Client: How does the starting minibinder sit on its target, a PF11848 domain protein from Leptospira?

The target is: MIIIADSSPLISLAIIKKLHLLDDIFQEIIVPFSVYEEIAQTDKKFSSTLQEWTKPYIKRCNNIEAFNAYKLSLGKGESEAIVLSKEFKNSILLLDDKKARKVAKLENQKVIGTIGILISAKDKGLISEIKSSLMLLEEHEIHLSKALIEKALQMTGE

The starting design is: MNLLDLSDEELAALNAAARKKVDKAIVAKIEEILATAESEDELIDNFAAFAFDVMDDEEGTYSGNYSPRDFIYVFHYRKRQFRERRRRAQ

Predicted starting complex, target first:
Amino acid sequence: MIIIADSSPLISLAIIKKLHLLDDIFQEIIVPFSVYEEIAQTDKKFSSTLQEWTKPYIKRCNNIEAFNAYKLSLGKGESEAIVLSKEFKNSILLLDDKKARKVAKLENQKVIGTIGILISAKDKGLISEIKSSLMLLEEHEIHLSKALIEKALQMTGE
Amino acid sequence: MNLLDLSDEELAALNAAARKKVDKAIVAKIEEILATAESEDELIDNFAAFAFDVMDDEEGTYSGNYSPRDFIYVFHYRKRQFRERRRRAQ
């Protein structure tokens, strides 16, 4: 399965030092060019490391009309990711934004979030727990509701 | 309770109780994921994606008096059955 990643989940995985999970779980990684540009504009210490990590995976969408149409209501990275997911049949979108996830599902595209990656990784035995990752995200001001954290921990038996 | 410590009989009982509480739409989606998955890895990934949607259901798409653990019992029971069917098909 091919993972097509938005910027926000990639930043989250970089913060918790779990970008390698994408290589472990998926056969191919695609980073939309618009997502790479968004990461390049991020003013944080890890942004240069994340930029280098994304470079071998960069792809541009071909359907520019669809891209422009999605941009009317979504970010550039999210819009290009959705168009690319239609251009690659065996793909799943890595999206955390609720509006973007809803649009992708209405377009019959598969979607997974950052927490979904962690849940999948634990169930596959790639990681032993998700709690420390969730706490680290909260510490770095990645806003996760306490209710969502509690539900995720209950689902993983933590 | 540790999910790894549950016997097949205990998990079956927990699934039976949970299924009465869990929204029928959730069960139907889990069954679809099971029917379409070509591997256990694909099953786990598709379920993890769906699990997040259920957890973050602010619009109230799914109804019922269930917990995140009830949801997990329904899935984990079916994951064990998926493994057994694959083993027997060898």

Consultant: The structures and binding effects here are all computed, so treat them as plausible estimates rather than measurements. The binder's third helix lays Ile44, Ala48, Phe52 and Met55 across the target's helices, while its fourth helix covers target Met155. Around them, acidic binder residues pair with target Lys98, Arg101, Lys102, Lys105 and Lys124. This design is our first reference, and any variant that improves on the reference replaces it.

Client: The first trial is D45V, in the third helix. Asp45 has a hydrogen bond to target Ser120 and a salt bridge to target Lys124. What happens?

Consultant: Predicted binding is stronger, and this becomes the reference. Val45 gives up those polar links and rests against target Met1 and Phe26, which suggests that a nonpolar side chain suits this spot.

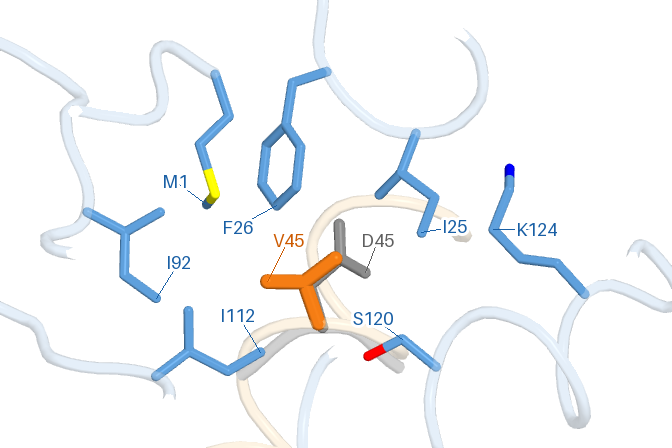
D45V near target Met1, Phe26, Ser120 and Lys124, with the old side chain gray, the new one orange and target residues blue. These views use one predicted model apiece and draw its polar contacts as dashes; the text goes by what most predictions agree on, which may be fewer bonds.

Client: What about I72A? In the fourth helix, Ile72 lies against target Met155.

Consultant: It comes out far ahead in the prediction, so Ala72 stays. Alanine still touches that methionine, and the contacts alone don't explain the gain. Perhaps isoleucine crowds the site and a methyl group lets the helix settle.

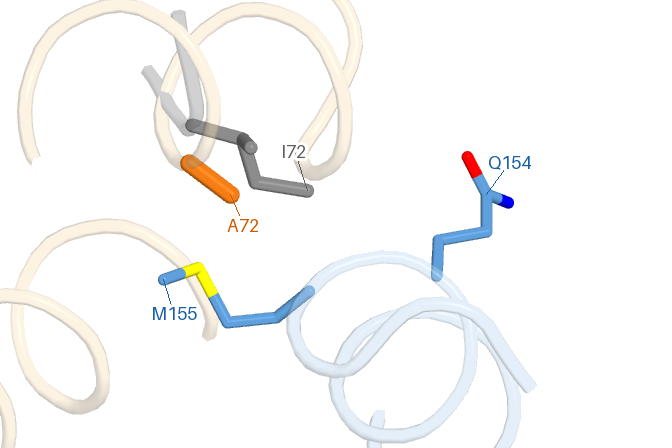
I72A beside target Gln154 and Met155.

Client: Its neighbor Phe71 also meets target Met155. How does F71R fare?

Consultant: That is a far poorer predicted binder, and Phe71 is kept. Arginine reaches the same methionine, but probably pays for bringing a charge into nonpolar surroundings.

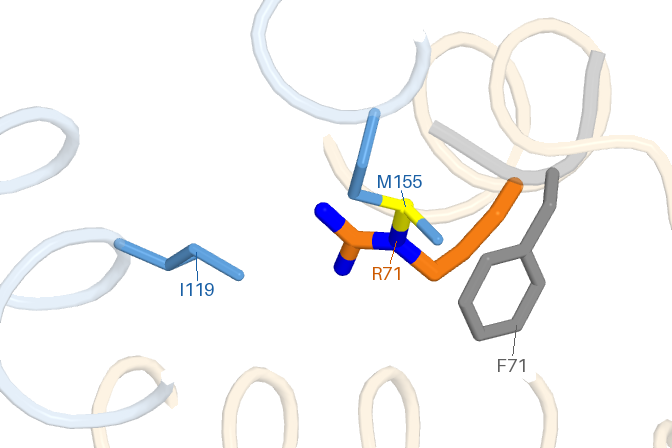
F71R with target Ile119 and Met155.

Client: Further along that helix, Phe75 only grazes target Asp123. What does F75Y do?

Consultant: Predicted binding is about the same, so the reference stands. The added hydroxyl hydrogen-bonds to target Asp123, and binder Lys79 bonds to that residue's backbone. Such bonds may do little more than replace those made with water.

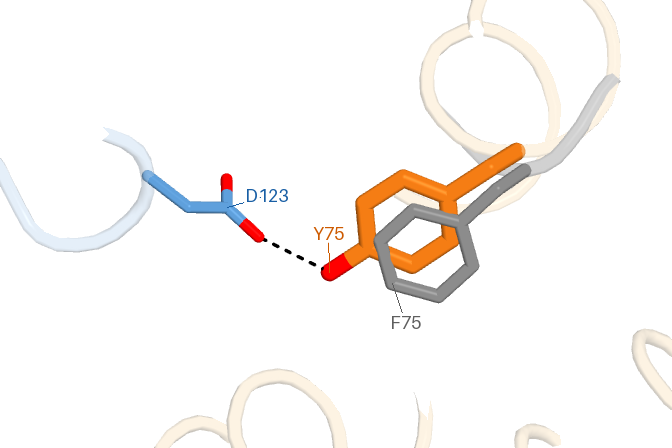
F75Y next to target Asp123.

Client: In the third helix, Phe47 leans on target Met155. And F47M?

Consultant: The swap is predicted to strengthen binding and joins the reference. Met47 has no lasting contact with the target, but binder Phe75 now touches target Met155, and binder His76 bonds to its backbone. Removing the rigid ring may help indirectly, by letting the fourth helix adjust.

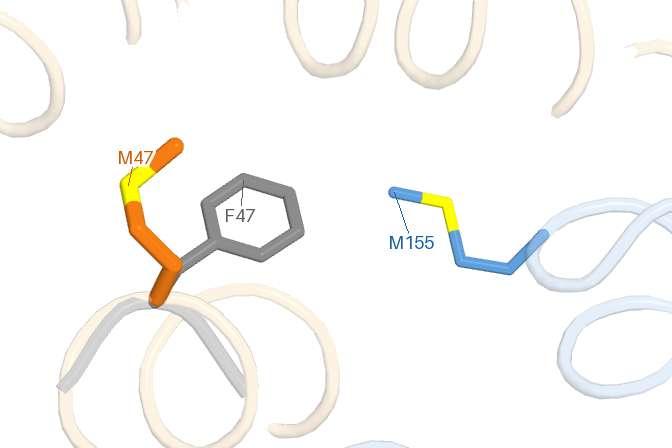
F47M near target Met155.

Client: Next is L3Y+L34V+F75Y. Leu3, in a loop, brushes target Gln154, Met155 and Gly157. Leu34, in the second helix, has no regular target partner, and Phe75 touches target Met155.

Consultant: Together they make a better predicted binder, and all three are carried forward. Tyr3 hydrogen-bonds to the backbone of target Gln154 and lies along target Thr156 and Gly157. Tyr75 bonds to target Asp123, while Val34 stays off the interface. The reach of Tyr3 is a plausible contributor, but this trial cannot divide the credit.

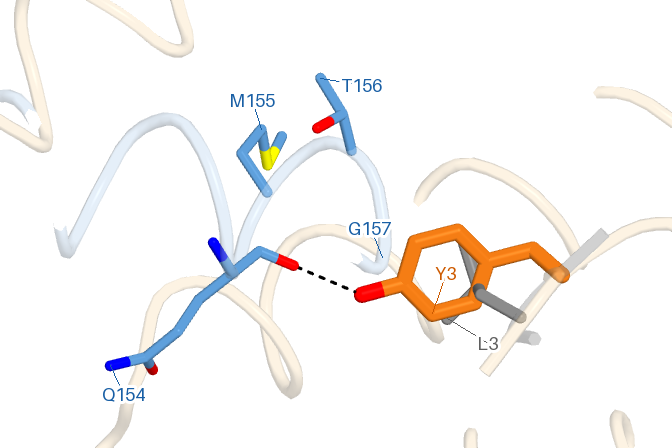
L3Y by target Gln154 through Gly157, with the old binder laid onto the new pose.

Client: How about E58D+P68F+F71L? Glu58, in a loop, pairs with target Lys98. Pro68, in the fourth helix, meets target Lys151, Gln154 and Met155, and Phe71 shares that methionine.

Consultant: The prediction is roughly level, leaving the reference unchanged. Asp58 keeps the salt bridge, Phe68 keeps proline's partners and adds a bond from its backbone to target Gln154, and Leu71 hardly reaches target Met155. Gains and losses may cancel, or each may be small.

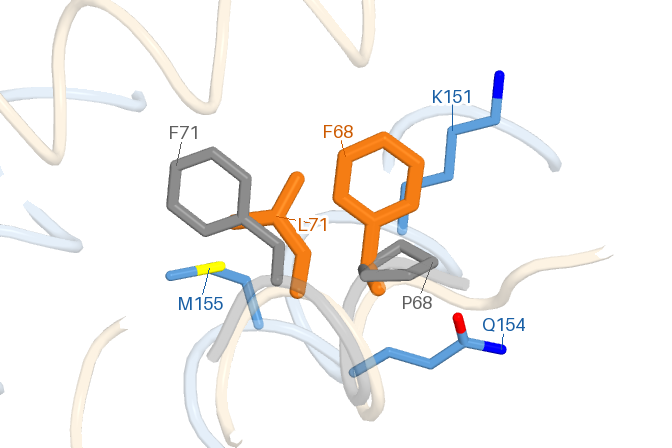
P68F+F71L against target Lys151, Gln154 and Met155.

Client: Asn46, in the third helix, skims target Met1, Ile92 and Lys110. Does N46R matter?

Consultant: It makes little difference to predicted binding and is not kept. Arg46 makes fuller contact with target Met1 and Lys110, though placing a positive charge near a lysine may offset that.

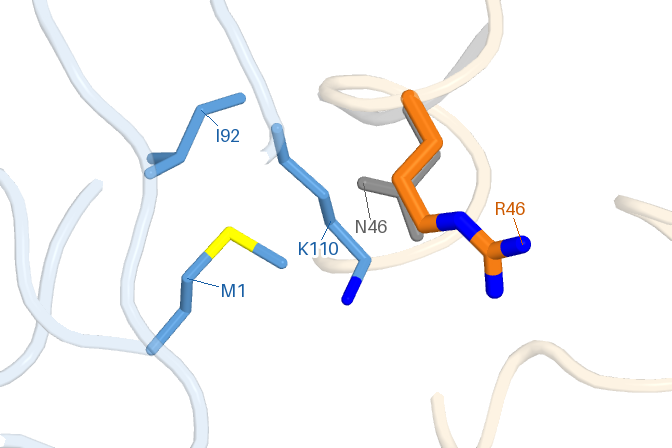
N46R among target Met1, Ile92 and Lys110.

Client: Consider E42L+I44N+P68Y. In the third helix, Glu42 touches target Met1, and Ile44 spans target Ser120, Asp123 and Lys124. Pro68 sits as before.

Consultant: Predicted binding is much weaker, so none is adopted. Leu42 still meets target Met1, Asn44 retains only target Lys124, and Tyr68 loses target Met155 while its backbone bonds to target Gln154. Losing isoleucine's nonpolar bulk is a reasonable suspect, but the swaps aren't separated here.

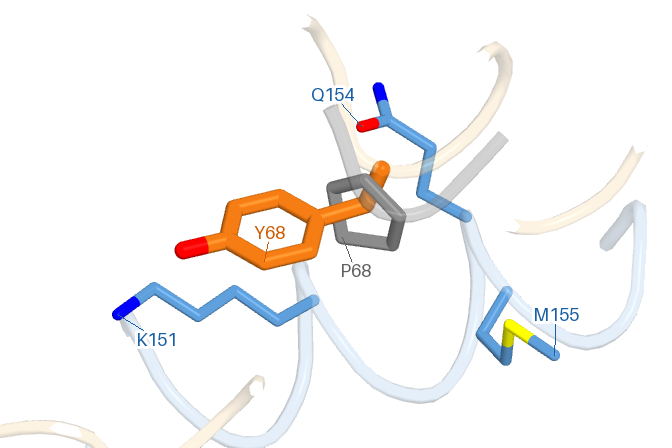
P68Y beside target Lys151, Gln154 and Met155.

Client: Ala48, in the third helix, sits against target Gly116, Ile119 and Ser120. What comes of A48R?

Consultant: It scores far below the reference in the prediction, and Ala48 remains. Arg48 gains a salt bridge to target Asp123 but loses target Gly116. A glycine lets a neighboring helix approach closely, so there is probably room only for a small side chain.

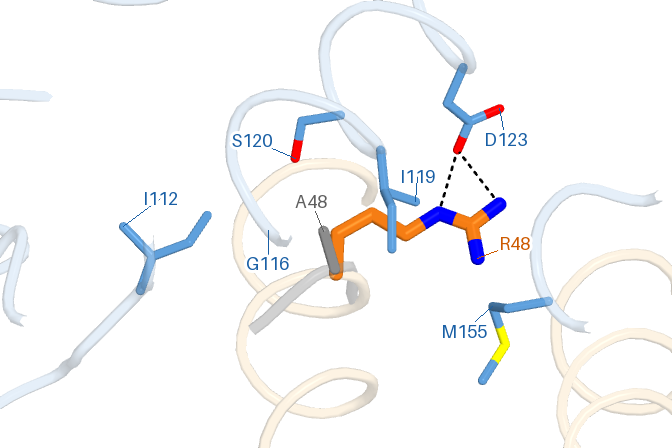
A48R with target Gly116, Ile119, Ser120 and Asp123.

Client: And K79N? From the fourth helix, Lys79 holds target Asp123 by a salt bridge and a hydrogen bond to its backbone.

Consultant: This is predicted to weaken binding, so lysine stays. Asn79 scarcely contacts the aspartate. It is shorter and uncharged, and new hydrogen bonds from binder His76 and Arg83 apparently don't compensate.

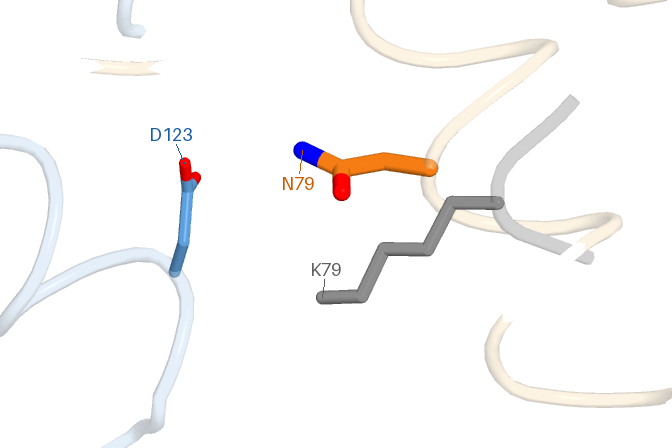
K79N near target Asp123.

Client: What about Y3Q+P68I+R69N? Tyr3 and Pro68 have the contacts already described, and Arg69, in the fourth helix, rests on target Gln154.

Consultant: The variant comes out behind in the prediction and is set aside. Gln3 preserves the bond to target Gln154 but loses target Thr156 and Gly157. Ile68 loses target Met155, and Asn69 only brushes target Gln154. Thinner packing along this edge is the likely cost, with no single swap isolated.

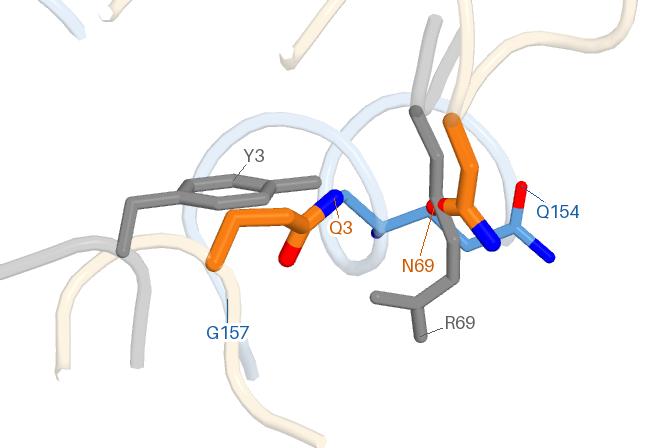
Y3Q+R69N by target Gln154 and Gly157, with the old binder laid onto the new pose.

Client: Met55, ending the third helix, touches target Lys151 and Ala152, and its backbone bonds to that lysine. How does M55E do?

Consultant: It is a poorer predicted binder, so Met55 is retained. Glu55 touches the lysine without forming a salt bridge, and both the backbone bond and the alanine contact disappear. Despite the nearby positive charge, this site seems to prefer a nonpolar chain.

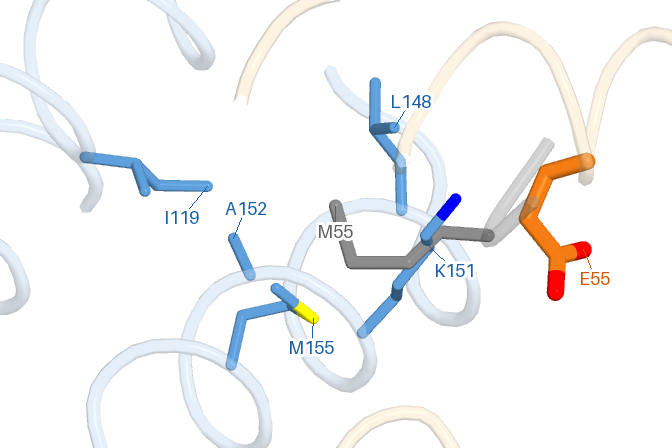
M55E among target Leu148, Lys151, Ala152 and Met155.

Client: What of I44L, given that Ile44 spans target Ser120, Asp123 and Lys124?

Consultant: Predicted binding is weaker, and the reference holds. Leu44 keeps the latter two contacts but loses target Ser120. Since the two side chains are the same size, isoleucine's branch near the backbone probably gives the closer fit.

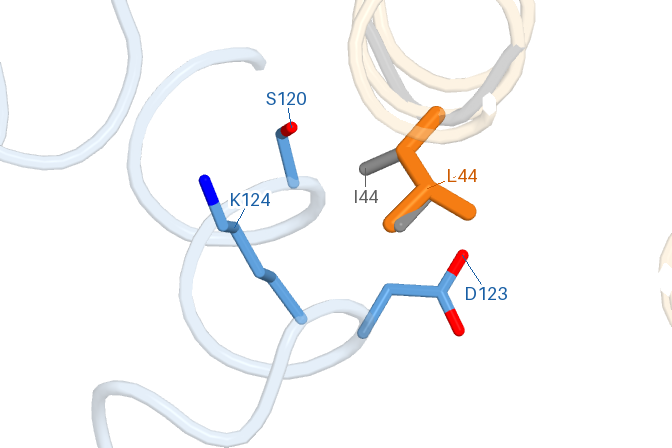
I44L against target Ser120, Asp123 and Lys124.

Client: How does R69V compare? Arg69 lies against target Gln154.

Consultant: It is about even with the reference in the prediction and isn't taken up. Valine touches the same glutamine, suggesting that arginine's charge and length are dispensable here.

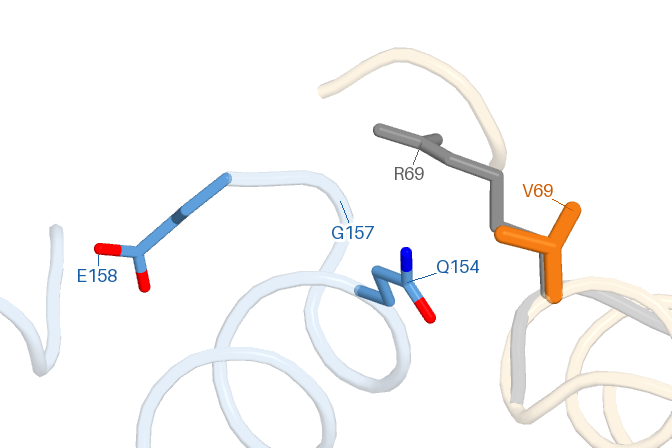
R69V near target Gln154, Gly157 and Glu158.

Client: Then E58D+P68F+E84R? Glu58 pairs with target Lys98, Pro68 meets target Lys151, Gln154 and Met155, and Glu84, in the fourth helix, has no consistent target contact.

Consultant: Predicted binding is essentially unchanged, and the reference stays. Asp58 maintains the salt bridge, Phe68 adds its backbone bond to target Gln154, and Arg84 remains off the interface. Either acid seems adequate at binder position 58.

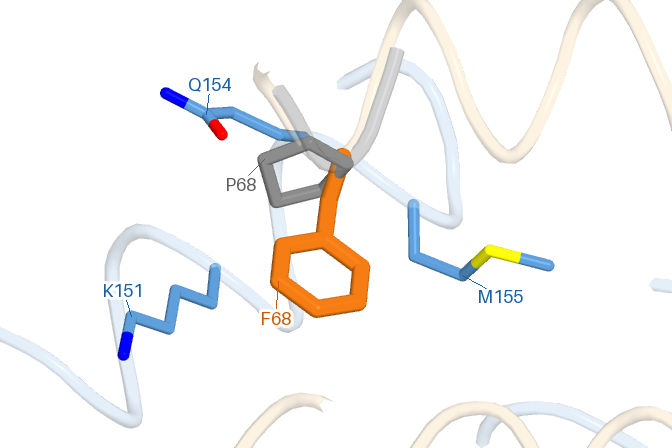
P68F, from the combined swaps, with target Lys151, Gln154 and Met155.

Client: And P68F alone, where proline has those same partners?

Consultant: Again the prediction shows no clear difference, so Pro68 stays. Phenylalanine keeps those partners and makes the backbone bond to target Gln154. Elsewhere, binder Lys79 loses its bond to the backbone of target Asp123, so the swap may simply trade one interaction for another.

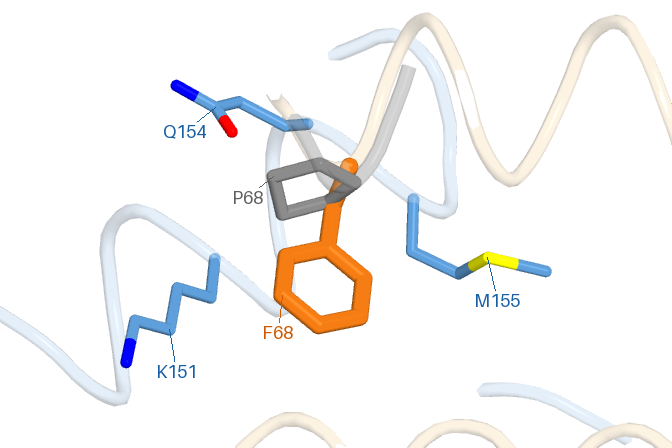
P68F alone, with target Lys151, Gln154 and Met155.

Client: Which design leads overall?

Consultant: The one carrying L3Y+L34V+D45V+F47M+I72A+F75Y. It is a far better predicted binder than the start, and its interface is modelled with confidence.

Its sequence is: MNYLDLSDEELAALNAAARKKVDKAIVAKIEEIVATAESEDELIVNMAAFAFDVMDDEEGTYSGNYSPRDFAYVYHYRKRQFRERRRRAQ

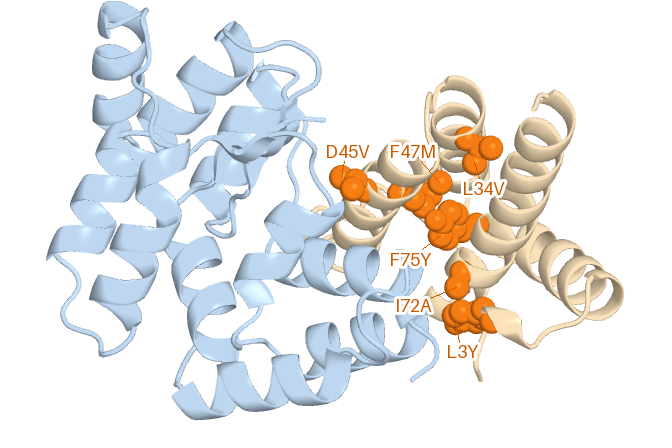
The whole final complex, with the target pale blue, the binder pale orange and side chains that differ from the start as orange spheres.

Client: So what does this target want from a binder?

Consultant: The predictions favor a closely fitted nonpolar face on the binder's third helix: isoleucine at 44, valine over aspartate at 45, a small residue at 48 and methionine over glutamate at 55. Around target Met155, they favor keeping binder position 71 nonpolar, with a small Ala72 and a flexible Met47.

At the edges, they favor binder Lys79 opposite target Asp123. Binder Tyr3 and Tyr75 add hydrogen bonds, though their benefit appears only in a group with Val34. Binder Phe52, Asp53 and Glu59 also form part of the modelled interface but are never varied, while positions 46, 68 and 69 each tolerate at least one substitution.

The changes to avoid, by these predictions, are arginine at binder positions 48 or 71, glutamate at 55, reshaping Ile44 and replacing Lys79 with a short neutral residue. An added hydrogen bond or salt bridge does not by itself make a better predicted binder, and the fit of the nonpolar face seems to count for more.